# Minibinder variants against a RimK/LysX family protein

The target is a RimK/LysX family protein from Xanthocytophaga.

Target sequence: MEGLRQIIGRFDRIDLPDFGAINIGAKIDTGAYSSAIHCSKIKLYKKKGKRYISFHILDSHIPVIEHRRYITSRFRKKKVRSSSGHVEKRYFIETYIILFGEKILVEFSLSDRENMRFPVLLGRKMLKNRFLVDVALIDVSYHQKMGQSDSEKNNPDFMGLDIDAEE

Starting binder sequence: MTREEAKKKLAEIKALMKKEEGNPEFRKGLELYLKEVSEEQMLQFVLGVPSFSVEEVFQIFYPAIMQAYLVDEIIN

Folding the sequences together gives this model.
């Protein structure tokens, strides 16, 4: 029965409980090892000897409450090398998500980009040994969370989100 | 969930927030939070999680409110 891993679609919605954010759009990104949060206004602060990072999660299709500024001390800076050989510094945070009713600790790189369709990318590091990806599906966890209303499954606008291009 | 059901649930959540105002950090956080988040936005949150209990939704709002407090303390 080892083949009974949870099926996850190509897109879903997650909660970030330590930030009080719910239903944040997430792409299941099997092409990436590390998970990422696309955000803006990344800033560092130091107060009483402790360092903090703040950022905004931006998506024009998400309610304003999800555009709120978040702050955490659980971060680190790492040097990463691009395929061109360029070395850059990236910030990584460590925080819990809720997905399929399960609280999962995930490390996210912070990417300061605008106009991202999905602010969260879930990479292979957290997907491995946990999920099987069915690219024909979306919002599997979200539907289970909502009690699986049949009316939402049959909504043409909801199915239209399945058609959105990934490129 | 109907809009009217969500309004009733939100009223219960706001009652829990009122009780928590005994904590001055929470009270300040709530004041700051409500400058950025309208009642309509909170209602849309409740509509988005119809299977959550009042307490479960409150446990989501509580960290968001405390984040508003922490942001003010660290940044401002």
């Amino acid at each position: 029965m080892e083949g009974l891993r949870q099926i996850i679609g190509r897109f879903d919605r997650i909660d970030l409980p330590d930030f009080g954010a719910i239903n944040i759009g997430a792409k299941i990104d099997t092409g990436a090892y590390s998970s990422a949060i696309h955000c803006s206004k990344i800033k560092l602060y130091k107060k009483k000897g402790k360092r903090y990072i703040s950022f905004h999660i931006l998506d024009s299709h998400i309610p304003v409450i999800e555009h709120r500024r978040y702050i955490t001390s659980r971060f680190r800076k790492k040097k990463v090398r691009s395929s061109s050989g360029h070395v850059e510094k990236r910030y990584f945070i460590e925080t819990y998500i809720i997905l399929f009713g399960e609280k999962i600790l995930v490390e996210f790189s912070l990417s300061d980009r605008e106009n991202m369709r999905f602010p969260v990318l879930l990479g292979r590091k957290m997907l491995k040994n946990r999920f099987l990806v069915d690219v024909a599906l979306i919002d599997v966890s979200y539907h289970q969370k909502m009690g699986q209303s049949d009316s939402e499954k049959n909504n043409p606008d909801f199915m239209g989100l399945d058609i959105d291009a990934e490129e | 969930m109907t809009r009217e059901e969500a309004k009733k649930k939100l009223a219960e959540i706001k009652a829990l927030m009122k009780k928590e105002e005994g904590n001055p950090e929470f009270r300040k956080g709530l004041e700051l939070y409500l400058k950025e988040v309208s009642e309509e936005q909170m209602l849309q949150f409740v509509l988005g999680v119809p299977s959550f209990s009042v307490e479960e939704v409150f446990q989501i709002f509580y960290p968001a409110i405390m984040q508003a407090y922490l942001v003010d303390e660290i940044i401002n």

All structures and binding effects described here are computed, and would take experiments to confirm.

1. I74Q is predicted to impair binding. In the starting binder, I74 on helix 4 lies against target Y45, K47, Y52 and I71, whereas the mutant cannot be placed on the target with confidence. The two rings, the isoleucine and the lysine's carbon chain offer a largely nonpolar surface, which probably suits a hydrocarbon side chain better than glutamine's polar amide. The starting design remains the parent sequence.

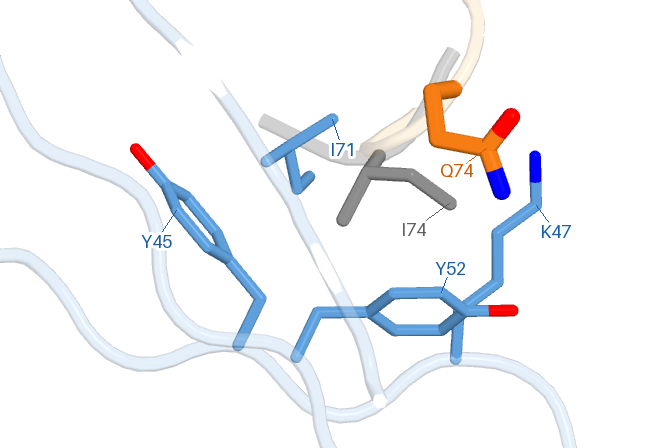
I74Q with target Y45, K47, Y52 and I71, showing the old side chain in gray, the new one in orange and the target's residues in blue. The close-ups each come from a single predicted structure, whose polar contacts are dashed; the text follows the consensus of the predictions, so the two can differ.

2. A68Q is predicted to be harmless, with no real gain. Binder A68, on helix 4, has no lasting contact with the target, and the longer glutamine only grazes target H67 and R68. The position seems to have room for a larger side chain, but the mutation is not kept.

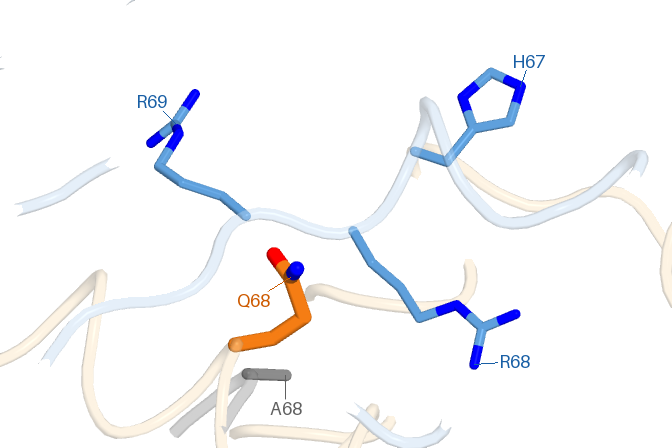
A68Q with target H67, R68 and R69.

3. With S51T+I74V, the modelled interface deteriorates sharply. In the parent sequence, loop residue S51 hydrogen-bonds to the backbone of target K145, and I74 meets target Y45, K47, Y52 and I71. The mutant has no reliable bound structure to compare with this. One mutation adds a methyl group and the other removes one, and this mutant alone cannot separate their effects. The pair is dropped.

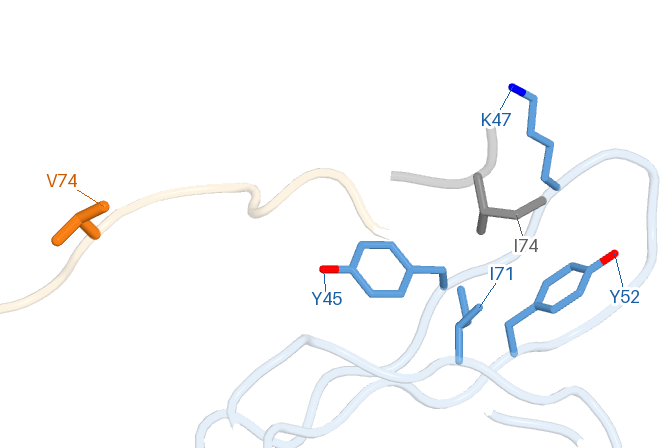
I74V with target Y45, K47, Y52 and I71, the mutant overlaid on the parent's pose.

4. Q41V is predicted to be harmful. Binder Q41 sits on helix 3 and makes no consistent contact with the target, yet the valine mutant has no dependable placement. The contacts do not explain the result, and Q41 stays.

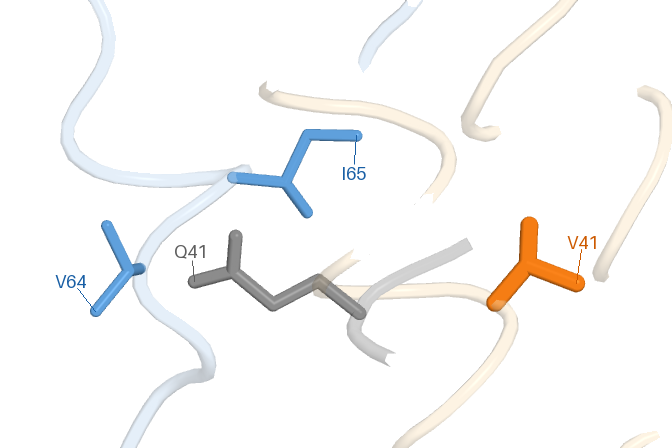
Q41V with target V64 and I65, the mutant overlaid on the parent's pose.

5. F52Y is predicted to improve binding greatly. In the binder's loop, F52 rests against target K145. Tyrosine preserves that contact and adds a hydrogen bond to target D15, while binder P63 gains a contact with target P17. A hydroxyl is a good donor to a carboxylate, so the new bond plausibly helps seat this version of the binder without sacrificing the ring. The mutant becomes the parent sequence.

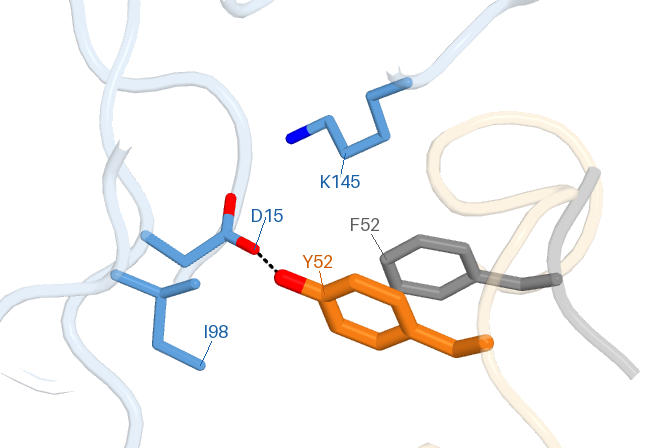
F52Y with target D15, I98 and K145.

6. Y52I+L70E is predicted to impair binding severely. In the parent sequence, binder Y52 engages target D15 and K145, and L70 on helix 4 leans on target I71. The mutant's position on the target is uncertain. Isoleucine cannot supply the side-chain hydrogen bond, and glutamate would bring a charge to a nonpolar contact, so either or both could be responsible. Neither is kept.

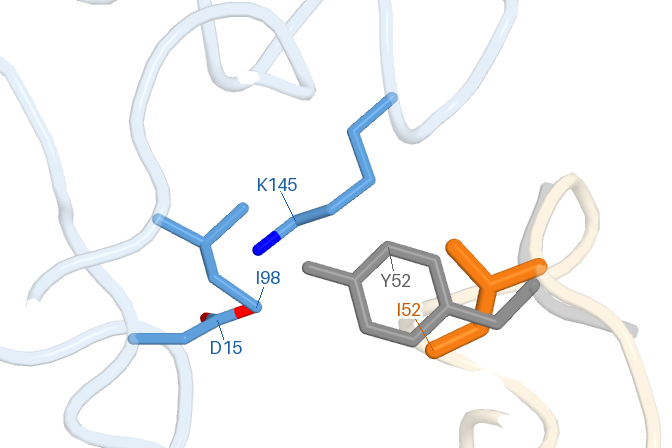
Y52I with target D15, I98 and K145, the mutant overlaid on the parent's pose.

7. Under Y52K, the modelled interface deteriorates. Lysine loses the hydrogen bond to target D15 and only brushes target K145. Binder I60 also loses its contact with target G20, and binder P63 parts from target P17 and D18. Although lysine could in principle pair with an aspartate, no such pairing appears, and the change in the loop seems to unsettle helix 4 as well. The tyrosine stays.

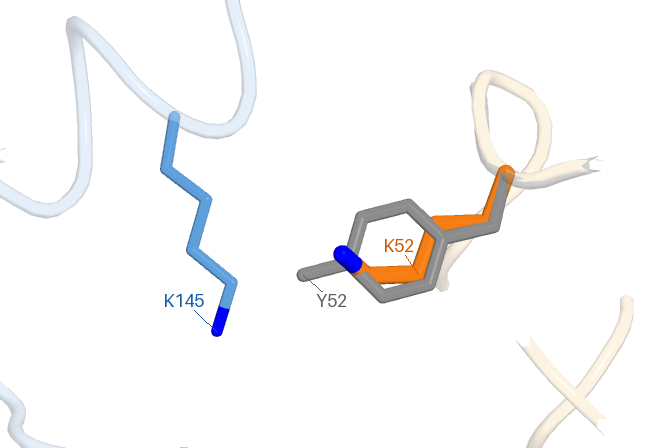
Y52K with target K145, the parent binder overlaid on the mutant's pose.

8. E73D is predicted to be harmful. This helix 4 residue hydrogen-bonds to target K47 through its own backbone both before and after the mutation, so the contacts offer no explanation. Aspartate's lower tendency to form helices is one possible cause. The parent sequence keeps E73.

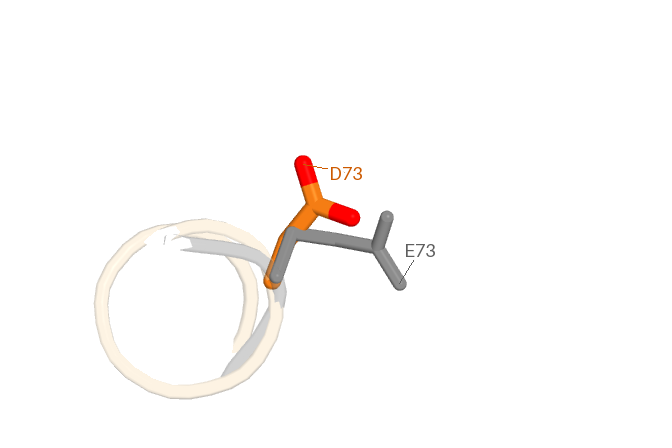
E73D, with no target residue near enough to be drawn.

9. L70F is predicted to impair binding. Binder L70 sits against target I71, but the larger phenylalanine makes only glancing contact there, and binder I74 loses touch with target K47. The flat, rigid ring may fit this spot poorly and disturb its neighbour one helical turn away. Leucine is retained.

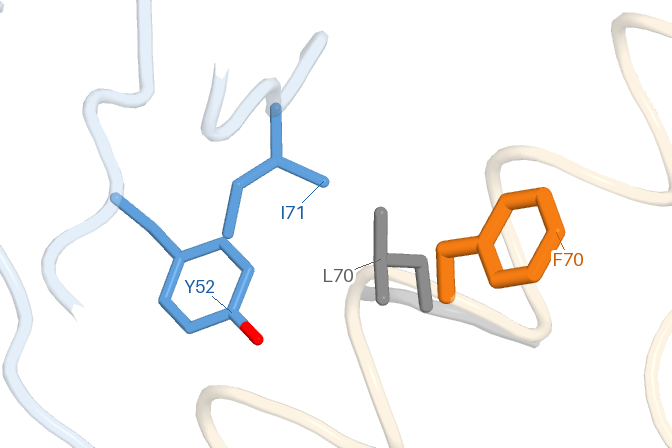
L70F with target Y52 and I71.

10. With I75L, the modelled interface deteriorates. Near the end of helix 4, binder I75 reaches target Y45, R69 and I71, while leucine holds on to Y45 alone. The two side chains are isomers of similar hydrophobicity, which points to shape: branching close to the backbone appears to fit these target strands better. I75 stays.

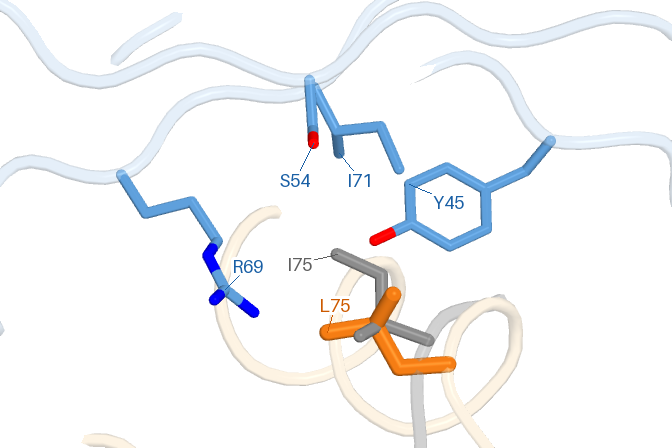
I75L with target Y45, S54, R69 and I71.

11. Q59R is predicted to be harmful. Binder Q59, on helix 4, just skims target P17, and arginine finds no regular partner on the target. Losing so marginal a contact does not clearly account for the outcome. The parent sequence is unchanged.

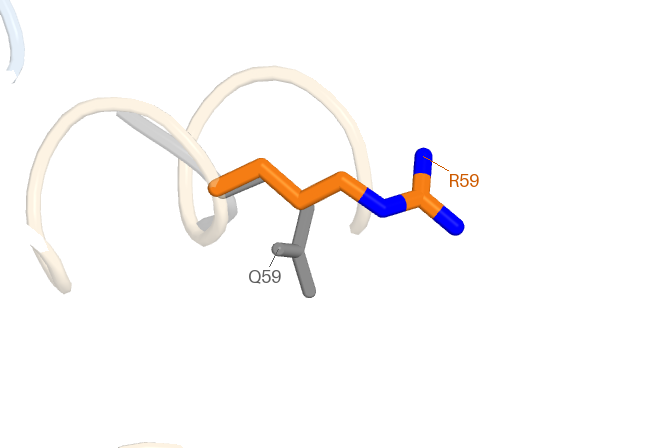
Q59R, with the parent binder overlaid on the mutant's pose and no target residue near enough to be drawn.

12. F45M+I74V is predicted to be helpful. On binder helix 3, methionine keeps the phenylalanine's contact with target I22 and also reaches target V64, perhaps because its flexible chain adapts to the surface. Binder V74 still meets target Y45, Y52 and I71, though no longer K47. The gain cannot be assigned to either mutation alone, and both enter the parent sequence. Valine's acceptance here casts suspicion on S51T in mutant 3, although the surrounding sequence differs.

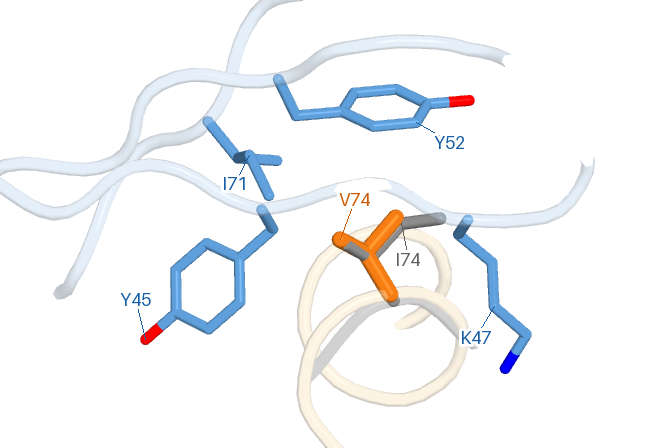
I74V with target Y45, K47, Y52 and I71.

13. I60W is predicted to impair binding. Binder I60, on helix 4, lies over target G20 and I22. Tryptophan covers these and spreads to target D15, L16, P17 and I98, so a broader footprint is not necessarily a better one. The bulky ring may crowd the area around target D15, where the binder's loop tyrosine also sits, but the contacts alone do not establish a cause. Isoleucine stays.

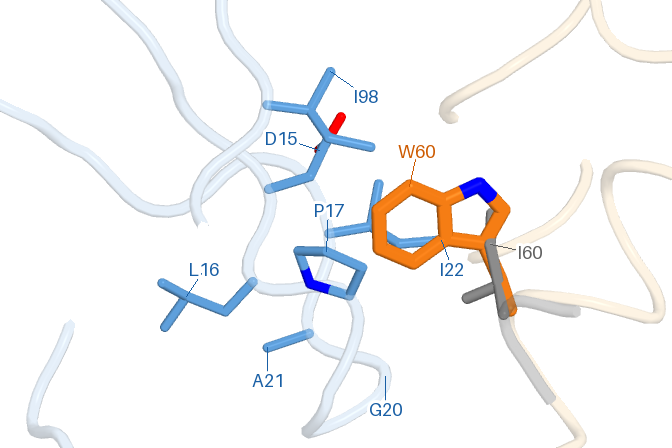
I60W with target D15, L16, P17, G20, A21, I22 and I98.

14. With P63G, the modelled interface improves greatly. Binder P63, within helix 4, presses on target P17 and D18, whereas glycine lies only lightly along target P17, D18, F19 and G20. The gains appear in the binder's loop: P50 and S51 settle against target K145, and S51 adds a hydrogen bond between its backbone and that of K145. Meanwhile, binder L70 loses contact with target Y52, and binder V71 with target I71. Proline lacks the backbone NH that a regular helix needs, so removing its ring may relieve strain or crowding and let the binder sit better. This mutant becomes the parent sequence.

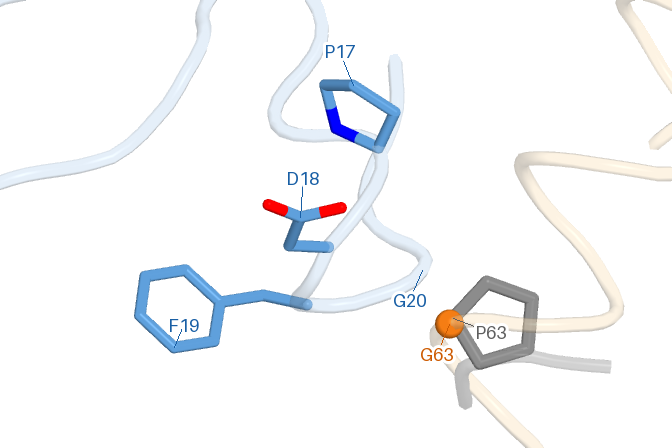
P63G with target P17, D18, F19 and G20.

15. L70I leaves predicted binding about the same. Isoleucine maintains the leucine's contact with target I71 and adds one with target Y52, to no evident advantage. The site seems indifferent to where this aliphatic side chain branches, unlike binder position 75. L70 remains in the parent sequence.

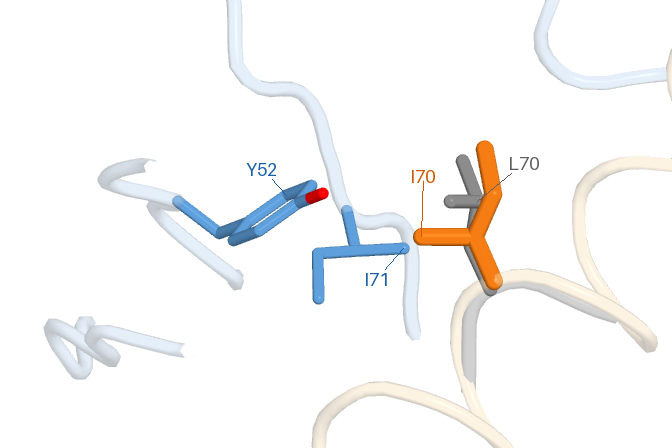
L70I with target Y52 and I71.

16. Q67N is predicted to be harmless but no better. On helix 4, binder Q67 lies against target F19 and Y70 and hydrogen-bonds to the backbone of target I71. The shorter asparagine gives up F19, retains the other interactions and bonds to the backbone of target R69 too. Binder A64 also picks up target G20, and binder V71 regains target I71. Either amide can apparently satisfy the backbone of this target strand. The mutation is not carried forward.

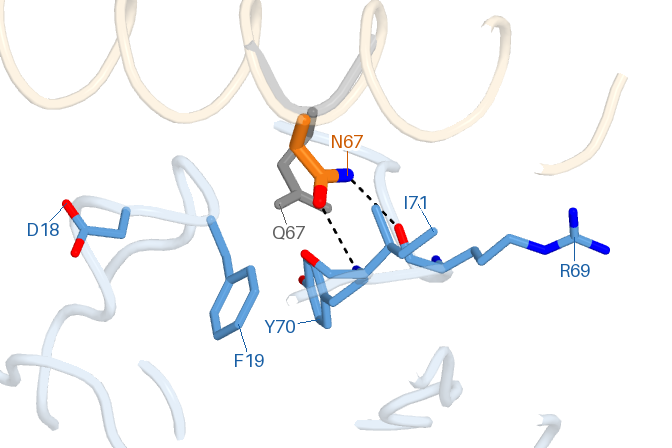
Q67N with target D18, F19, R69, Y70 and I71.

17. Y52D is predicted to make little difference to binding. Binder Y52 hydrogen-bonds to target D15 and nestles among target D15, I98 and K145, while aspartate has no persistent contact. Binder V49 also loses target K145, and S51 loses its hydrogen bonds to that residue. In exchange, the backbone of binder G48 bonds to target K145, and binder Q59 meets target P17 and K103. These contacts may compensate, or the binder may depend less on the tyrosine now that it carries F45M+P63G+I74V. The parent sequence keeps the tyrosine.

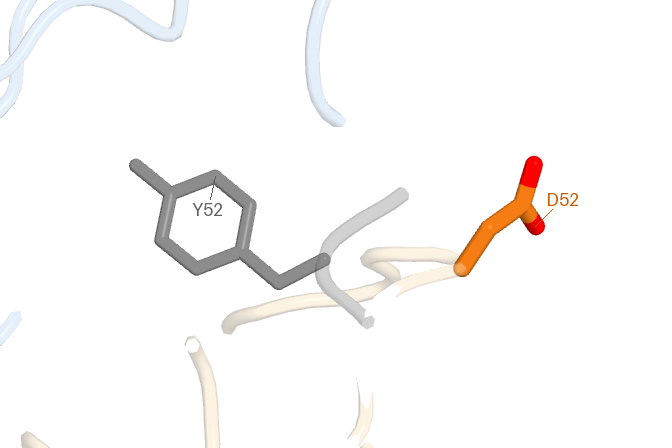
Y52D, with the parent binder overlaid on the mutant's pose and no target residue near enough to be drawn.

18. With L70V, the modelled interface neither improves nor deteriorates appreciably. Like isoleucine, valine touches target Y52 as well as the leucine's partner, target I71. A smaller aliphatic side chain appears to be enough here, but it brings no advantage and is not adopted.

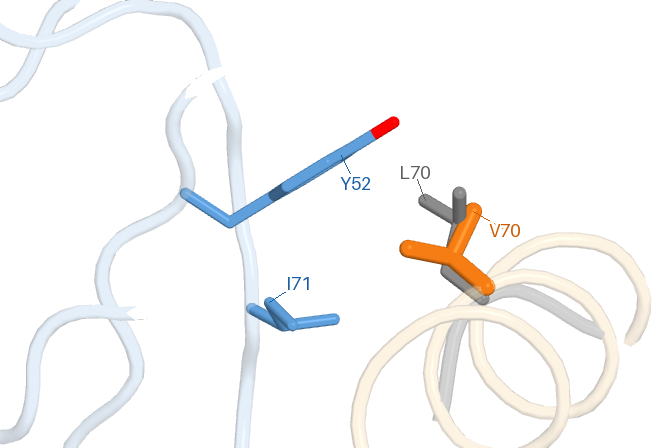
L70V with target Y52 and I71.

The best design overall is mutant 14, which carries F45M+F52Y+P63G+I74V. It is predicted to bind far better than the starting design, and its interface is modelled with confidence.

Final binder sequence: MTREEAKKKLAEIKALMKKEEGNPEFRKGLELYLKEVSEEQMLQMVLGVPSYSVEEVFQIFYGAIMQAYLVDEVIN

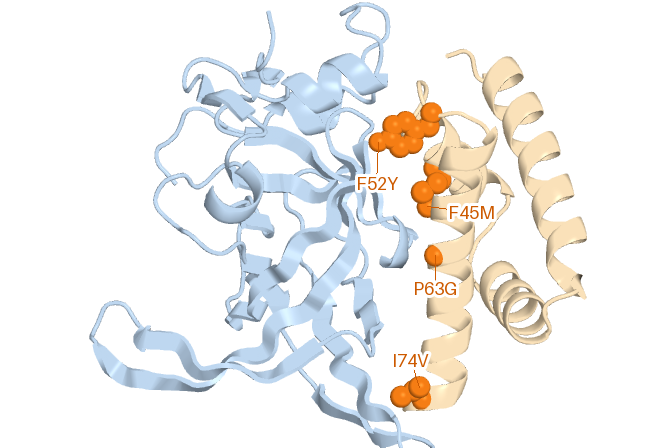
The whole final complex, with the target in pale blue, the binder in pale orange and the side chains that differ from the start as orange spheres.

Against this target, the predictions favor a binder whose helix 4 lays branched aliphatic side chains on the surface around target Y45, Y52 and I71. Binder position 74 accepts isoleucine or, alongside M45, valine. Position 75 prefers isoleucine to leucine, and position 70 does about equally well with leucine, isoleucine or valine. Nearby, either glutamine or asparagine at binder position 67 bonds to the target's backbone, and glutamate is preferred to aspartate at 73.

Along target P17 to I22, the predictions favor isoleucine over tryptophan at binder position 60 and, strongly, glycine over proline at 63. Binder M45 also rests on target I22, though its separate contribution is unknown. The binder's loop, from V49 to Y52, gathers around target K145. Tyrosine at binder position 52 adds a hydrogen bond to target D15 and gives a large predicted gain over phenylalanine, although aspartate does about as well as tyrosine in the final background.

The binder substitutions that the predictions disfavor, each in the background where it is tested, are polar glutamine at 74, large rings at 60 and 70, positively charged lysine at 52 or arginine at 59, and valine at 41. The pairs S51T+I74V and Y52I+L70E are predicted to be especially harmful.